The surface covered by the binder was a largely hydrophobic patch, formed by a helical stretch together with neighboring strands and loops, with polar and charged side chains around it. It belonged to the coenzyme Q-binding protein COQ10 START domain-containing protein from Pseudomonadota. The binder, a 94-residue miniprotein, met it mainly through helix 3, with support from helices 1 and 2. All structures and binding effects were computed rather than measured, and may not hold in reality.

Target sequence: MPLVSSDLKEYSRTFSVSKPIDEVFKVLNNVEDYQSFIPFCSESKIIEQTETTIKALLELSFLNTSSEFISENKFKKNEFINMEFVKGPFRSFHAKWLFDSISENKTDLTFKMSYSISNPITELMFSKNIDVVSQRIIEAFKSKIEG

Starting binder sequence: NEEAEEELREQVIELIEDTIDAVDELYEMAEEKEEEVEDDEDALEELEEIKEILEERYDYLEGWLENPDDIDEEVAFKLFYIILQLMEIYNKIQ

A model of the two together, with the target as the first chain:
Amino acid sequence: MPLVSSDLKEYSRTFSVSKPIDEVFKVLNNVEDYQSFIPFCSESKIIEQTETTIKALLELSFLNTSSEFISENKFKKNEFINMEFVKGPFRSFHAKWLFDSISENKTDLTFKMSYSISNPITELMFSKNIDVVSQRIIEAFKSKIEG
Amino acid sequence: NEEAEEELREQVIELIEDTIDAVDELYEMAEEKEEEVEDDEDALEELEEIKEILEERYDYLEGWLENPDDIDEEVAFKLFYIILQLMEIYNKIQ
């Protein structure tokens, strides 16, 4: 008998990039470009946007199967990007980027997410794997920002 | 660091084995669901497609275990996407 996971899980990583905060924020908030550098991201597009919000579609494709995510982002330049995922495989999924200028050419990025997954078996597998996956995603962002 | 790489390989092998068990569980759930919806042709077709995907994922995961020296960070990243797909399959079966 499957158990529905009721626990909200949290994950956080902080890393540094050698670029000014304006340039870092621009890369992170340019969601349309994600398909050019995020592994397995086959499509990334803006559905709607305002001066402070972006509604985006991200498609991840692997083994002839696609997973679609739709996020409603609220952002403030050089401070944060808050993402609420309104479509995706999670029961709930919220993410946040926080930006902190350390010096003129050095920016700290903090990624936070909180999530709930209905199947406790896949939740455990996701939790065991998230560190390796986040490292690959962090490397993709660092390469795009600094490169 | 060779020691850190070997530890990662061992952890990924265990995760692959656990994922295979999850695929087996989902396949059984799909078969149970077919019995519940036996008069709904659209639902039965969707469950057959799910079972085909699960069979393909099973074979794919087993392939990694046949070549364990090839298991690295890239395999872990691909496994993450398989886990996302299994989450979607679970939601569809429910």

Each trial applied one or more swaps to the incumbent, the best binder up to that point.

The first trial swapped Thr19 to Lys, Phe77 to Leu and Lys78 to Thr, and computed binding went down sharply. On helix 3, Phe77 had rested against the target's Pro39, Phe40, Val133, Arg136 and Ile137, and Lys78 against its Phe40 and Phe62. Thr19, on helix 1, had only grazed target Met125. The variant could not be placed reliably on the target. Shortening two adjacent packing side chains may have been responsible, but no swap was tested alone.

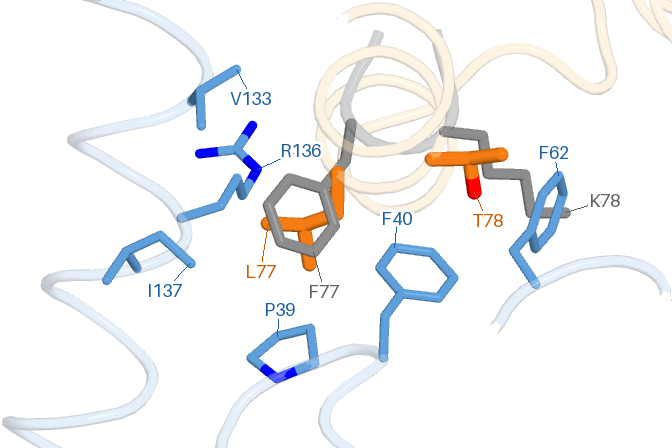
Phe77 to Leu and Lys78 to Thr near target Phe40, Phe62 and Val133, with old side chains gray, new ones orange and target residues blue. Here and below, any dashes link polar atoms that lie close in one sampled model; the discussion ignores those that don't recur across predictions.

Ile83 to Val, Leu86 to Ala and Glu88 to Asp, all on helix 3, together scored level with the incumbent. Val83 kept the packing against target Met125 and Phe126, and Asp88 kept the hydrogen bond to target Ser67 while losing touch with Pro89. Position 86 hardly reached the target in either form. The shorter side chains apparently preserved what mattered, but they were not adopted.

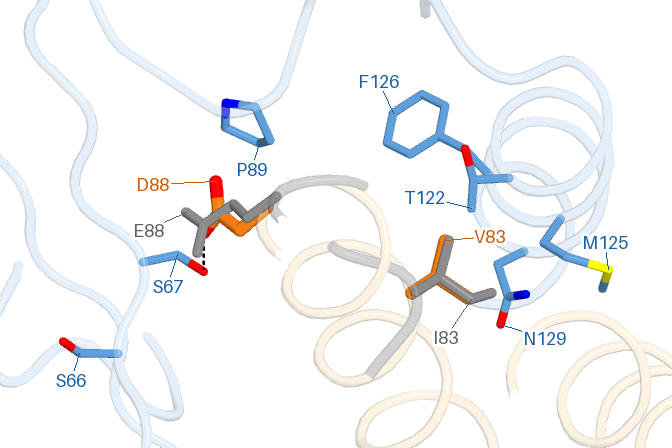
Ile83 to Val and Glu88 to Asp, with target Ser67, Pro89, Met125 and Phe126.

Swapping Ala76 to Gly left computed binding essentially unchanged. The alanine, on helix 3, had touched target Val132 and hydrogen-bonded through its backbone to Asn129. Glycine only brushed these residues, but binder Glu73 gained a backbone hydrogen bond to target Arg136, and binder Met87 reached target Phe126, which may have compensated.

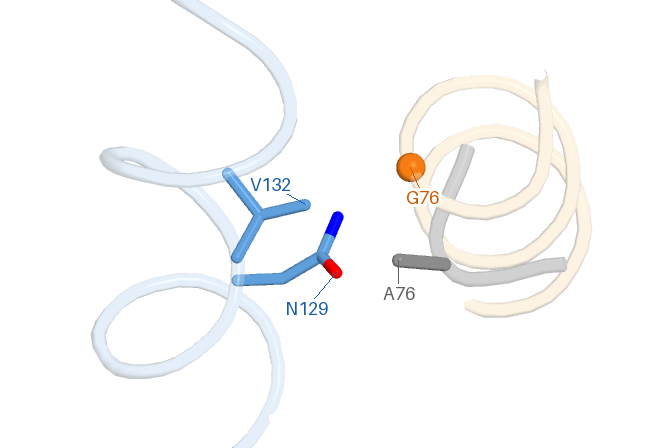
Ala76 to Gly beside target Asn129 and Val132.

The combination of Glu25 to Thr, Glu74 to Gln and Leu86 to Lys was disfavored by the calculation. Neutral Gln74 gave up the salt bridge from helix 3 to target Arg136, a plausible cost that was not isolated. Thr25 still met target Ile121, and Lys86 made little contact. Binder Tyr81 also shifted, leaving the target's Pro39 and Phe40 for its Ser61 and Thr65.

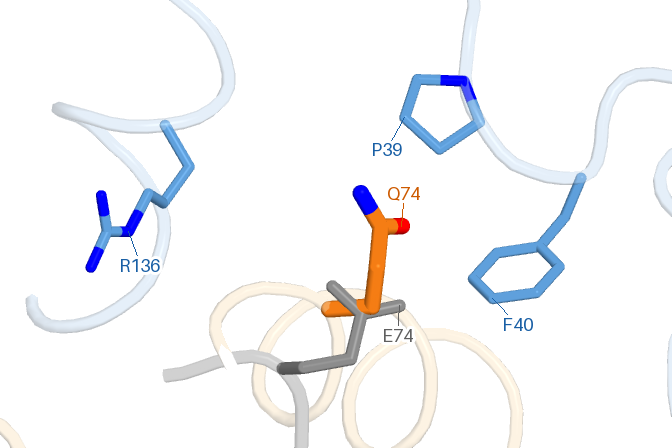
Glu74 to Gln, with target Pro39, Phe40 and Arg136.

With Tyr60 to Lys, Tyr81 to Trp and Met87 to Trp, the design scored far below the incumbent. Tyr60, on helix 2, had covered target Phe62 and Leu63. Tyr81 had sat against the target's Phe40, Leu60 and Phe62, and Met87 among its Pro89, Phe90, Ile117 and Thr122. No dependable bound arrangement emerged. The tryptophans may have been too bulky, or lysine a poor substitute for an aromatic ring on a nonpolar surface.

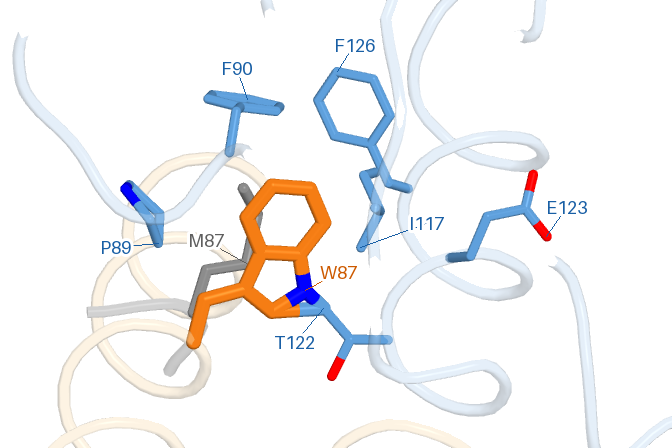
Met87 to Trp among target Pro89, Phe90, Ile117 and Thr122.

Glu74 to Asp made no appreciable difference to computed binding, and the starting design remained the incumbent. The shorter acid retained the salt bridge with target Arg136, suggesting that charge mattered more than reach here.

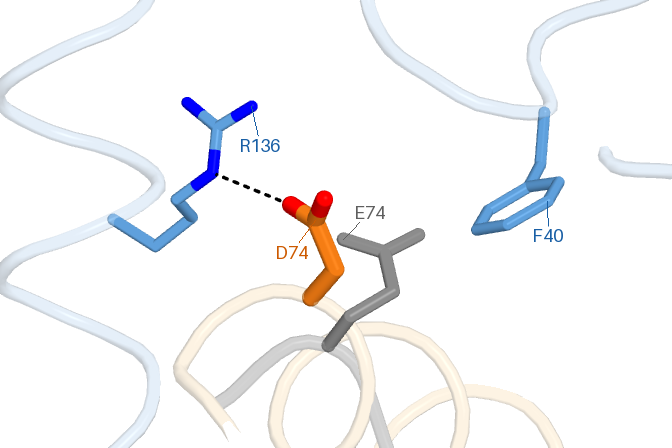
Glu74 to Asp near target Phe40 and Arg136.

The next trial swapped Tyr81 to Met, and computed binding went up sharply. Methionine packed against the same target residues, Phe40, Leu60 and Phe62, and gave up the tyrosine's hydrogen bond to the backbone of target Pro39. No new contact explained the gain. A flexible, nonpolar chain may have fitted this hydrophobic cluster more easily than a rigid ring bearing a hydroxyl. The Met81 design became the incumbent.

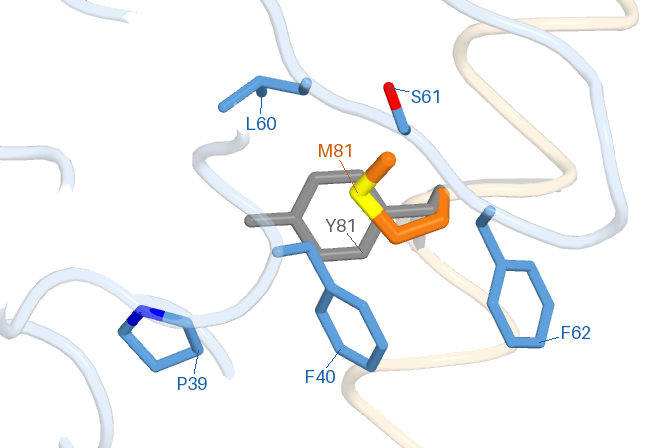
Tyr81 to Met, with target Pro39, Phe40, Leu60 and Phe62.

Leu8 to Phe, Leu15 to Tyr and Lys78 to Tyr together scored below this incumbent. On helix 1, Phe8 lost the leucine's contact with target Val132. Tyr15 hydrogen-bonded to the backbone of target Lys128 but no longer lay against Met125 or Asn129. Tyr78 kept the lysine's partners, so the contacts pointed tentatively to poorer packing of the larger rings on helix 1.

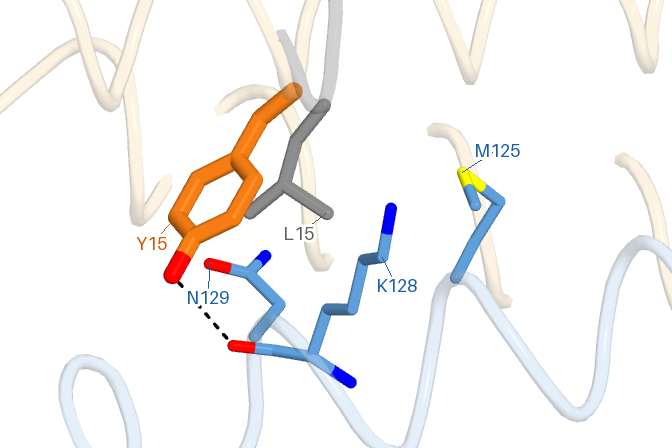
Leu15 to Tyr beside target Met125, Lys128 and Asn129.

Glu88 to Ala was neither favored nor disfavored by the calculation. The hydrogen bond to target Ser67 disappeared, as did most of the contact with Pro89, and binder Leu15 parted from target Met125. The bond seemed to contribute little, as is common when water can satisfy both partners.

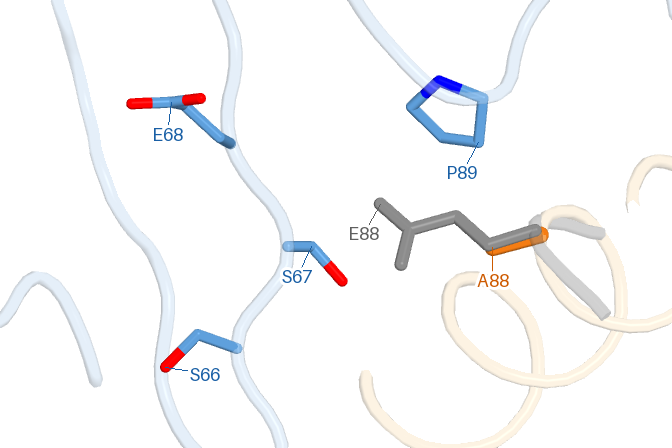
Glu88 to Ala near target Ser67 and Pro89.

When Gln85 was swapped to Ser, computed binding went down. The glutamine had extended from helix 3 to hydrogen-bond with the backbone of target Phe62 and lean on Thr65. Serine scarcely reached Thr65, and binder Arg57 also lost its hydrogen bond to the backbone of target Leu63. The longer amide probably helped anchor the binder along this stretch of target backbone.

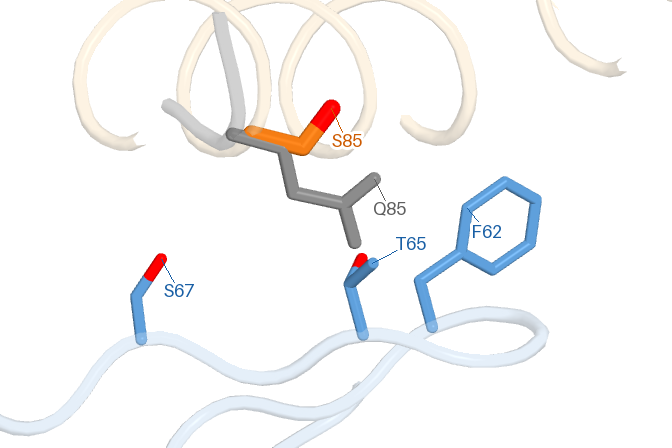
Gln85 to Ser, with target Phe62, Thr65 and Ser67.

Phe80 to Leu scored about the same as the incumbent and was not retained. This helix 3 position stayed against target Phe126 and exchanged Val133 for Asn129, while nearby contacts were both gained and lost. An aromatic ring did not appear essential there.

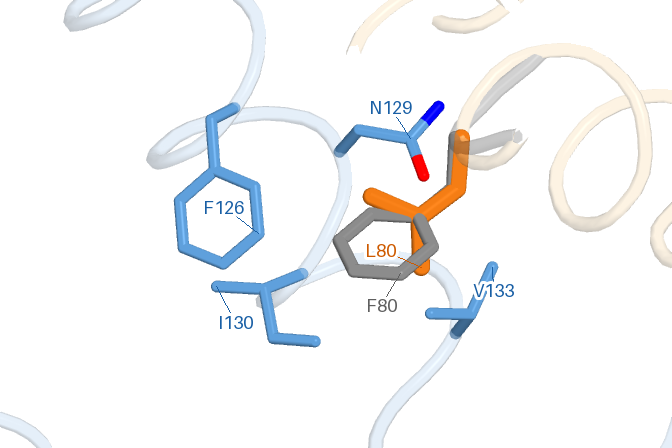
Phe80 to Leu among target Phe126, Asn129 and Val133.

Gln11 to His, Phe77 to Ile and Phe80 to Met together scored above the incumbent. On helix 1, Gln11 had only skimmed target Lys128, whereas His11 packed against it and hydrogen-bonded to its backbone. Met80 kept target Phe126 and Val133 and added Asn129 and Ile130. Ile77 held target Phe40, Val133 and Arg136 but released Pro39 and Ile137, and binder Leu15 lost target Met125. Closer engagement of the target's helix may have outweighed these losses, although no single swap could be credited. All three were carried forward alongside Met81.

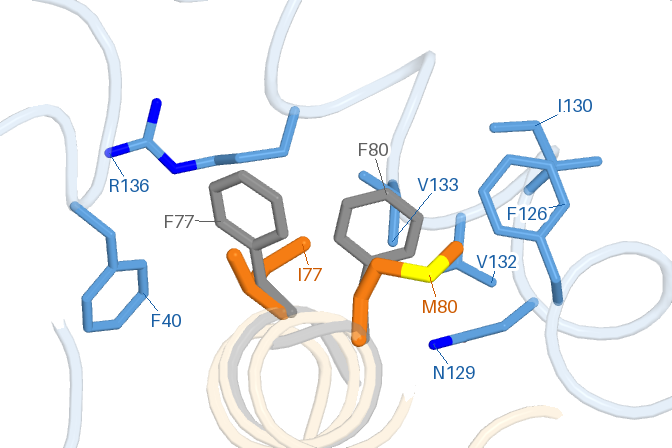
Phe77 to Ile and Phe80 to Met, with target Phe40, Phe126, Ile130 and Val133.

Swapping Leu15 to Phe, Met80 back to Phe and Tyr90 to Trp brought computed binding down. Phe80 and Trp90 kept the partners of the residues they replaced. Phe15 traded target Lys128 for Met125, while binder His11 lost both of its contacts with Lys128 and binder Ala76 lost its hydrogen bond to target Asn129. A ring at position 15 may again have disturbed helix 1, though the other swaps could have contributed.

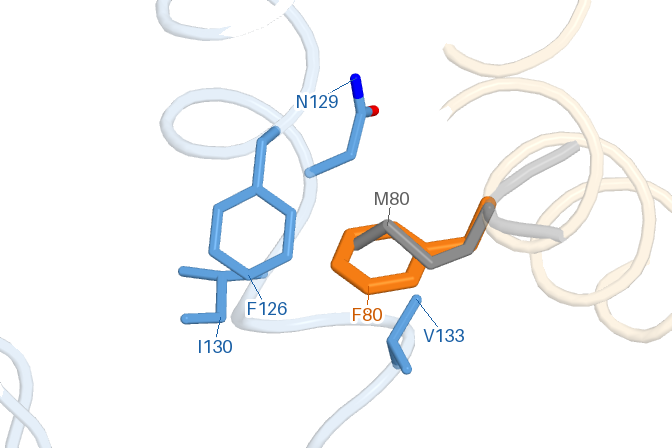
Met80 to Phe among target Phe126, Asn129, Ile130 and Val133.

Ile83 to Leu was disfavored by the calculation. The side chain stayed on target Met125 but moved from Phe126 to Thr122. Binder Met87 made the opposite exchange, and binder Leu84 picked up target Phe69 and Pro89. The contacts did not clearly explain the decline. Since valine had been tolerated in an earlier combination, branching close to the backbone may have suited this site.

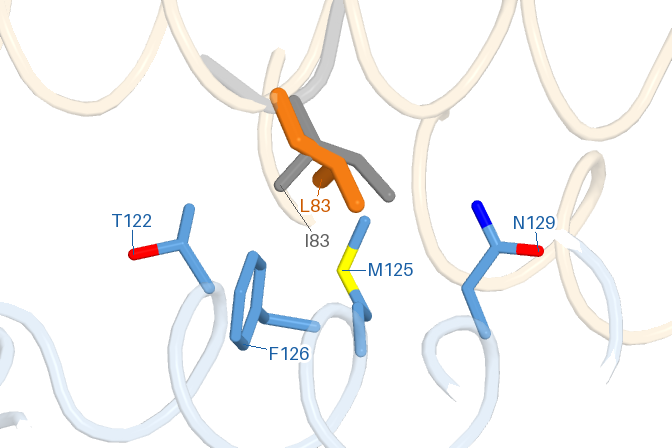
Ile83 to Leu beside target Thr122, Met125 and Phe126.

A trial of Ala22 to Arg, Tyr60 to Gln and Gln85 to Ser scored far below the incumbent. On helix 1, position 22 moved from target Met125 to Ile121. Gln60 lost nearly all of the tyrosine's packing against target Phe62 and Leu63, and Ser85 again lacked the hydrogen bond to Phe62. Binder Arg57 came away from target Leu63, and binder Ile82 from target Phe62. Ser85 had been unfavorable alone, and removing the ring from the same region plausibly deepened the loss.

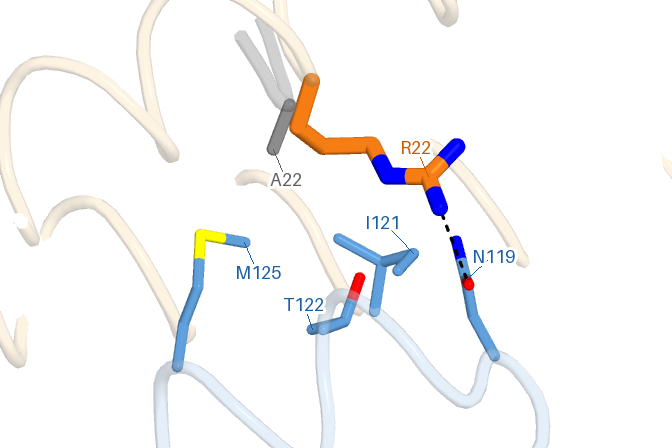
Ala22 to Arg near target Ile121 and Met125.

The best design overall carried Gln11 to His, Phe77 to Ile, Phe80 to Met and Tyr81 to Met. It scored far above the starting binder, and its interface was predicted with confidence.

Final binder sequence: NEEAEEELREHVIELIEDTIDAVDELYEMAEEKEEEVEDDEDALEELEEIKEILEERYDYLEGWLENPDDIDEEVAIKLMMIILQLMEIYNKIQ

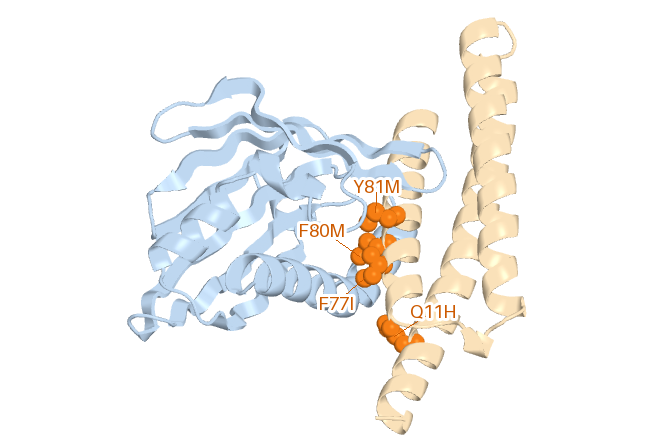
The final complex, with the target pale blue, the binder pale orange and the side chains that differ from the start as orange spheres.

The predictions favored a hydrophobic face on binder helix 3, with Ile77, Met80, Met81, Ile83, Leu84 and Met87 covering the target's Phe40, Phe62, Phe90, Phe126 and Val133. The clearest preference was for methionine over tyrosine at 81. Isoleucine was preferred to leucine at 83, whereas position 80 accepted several nonpolar side chains. Around this core, the calculation favored Gln85 reaching the target backbone and was indifferent to the hydrogen bond from Glu88. Evidence from combined swaps, which was less certain, supported an acid at 74 opposite target Arg136, Tyr60 over target Phe62 and Leu63, and His11 against target Lys128. The predictions argued against shortening Gln85 to serine and, more tentatively, against aromatic rings at binder positions 8 and 15, tryptophan at 81 and 87, and replacing Lys78.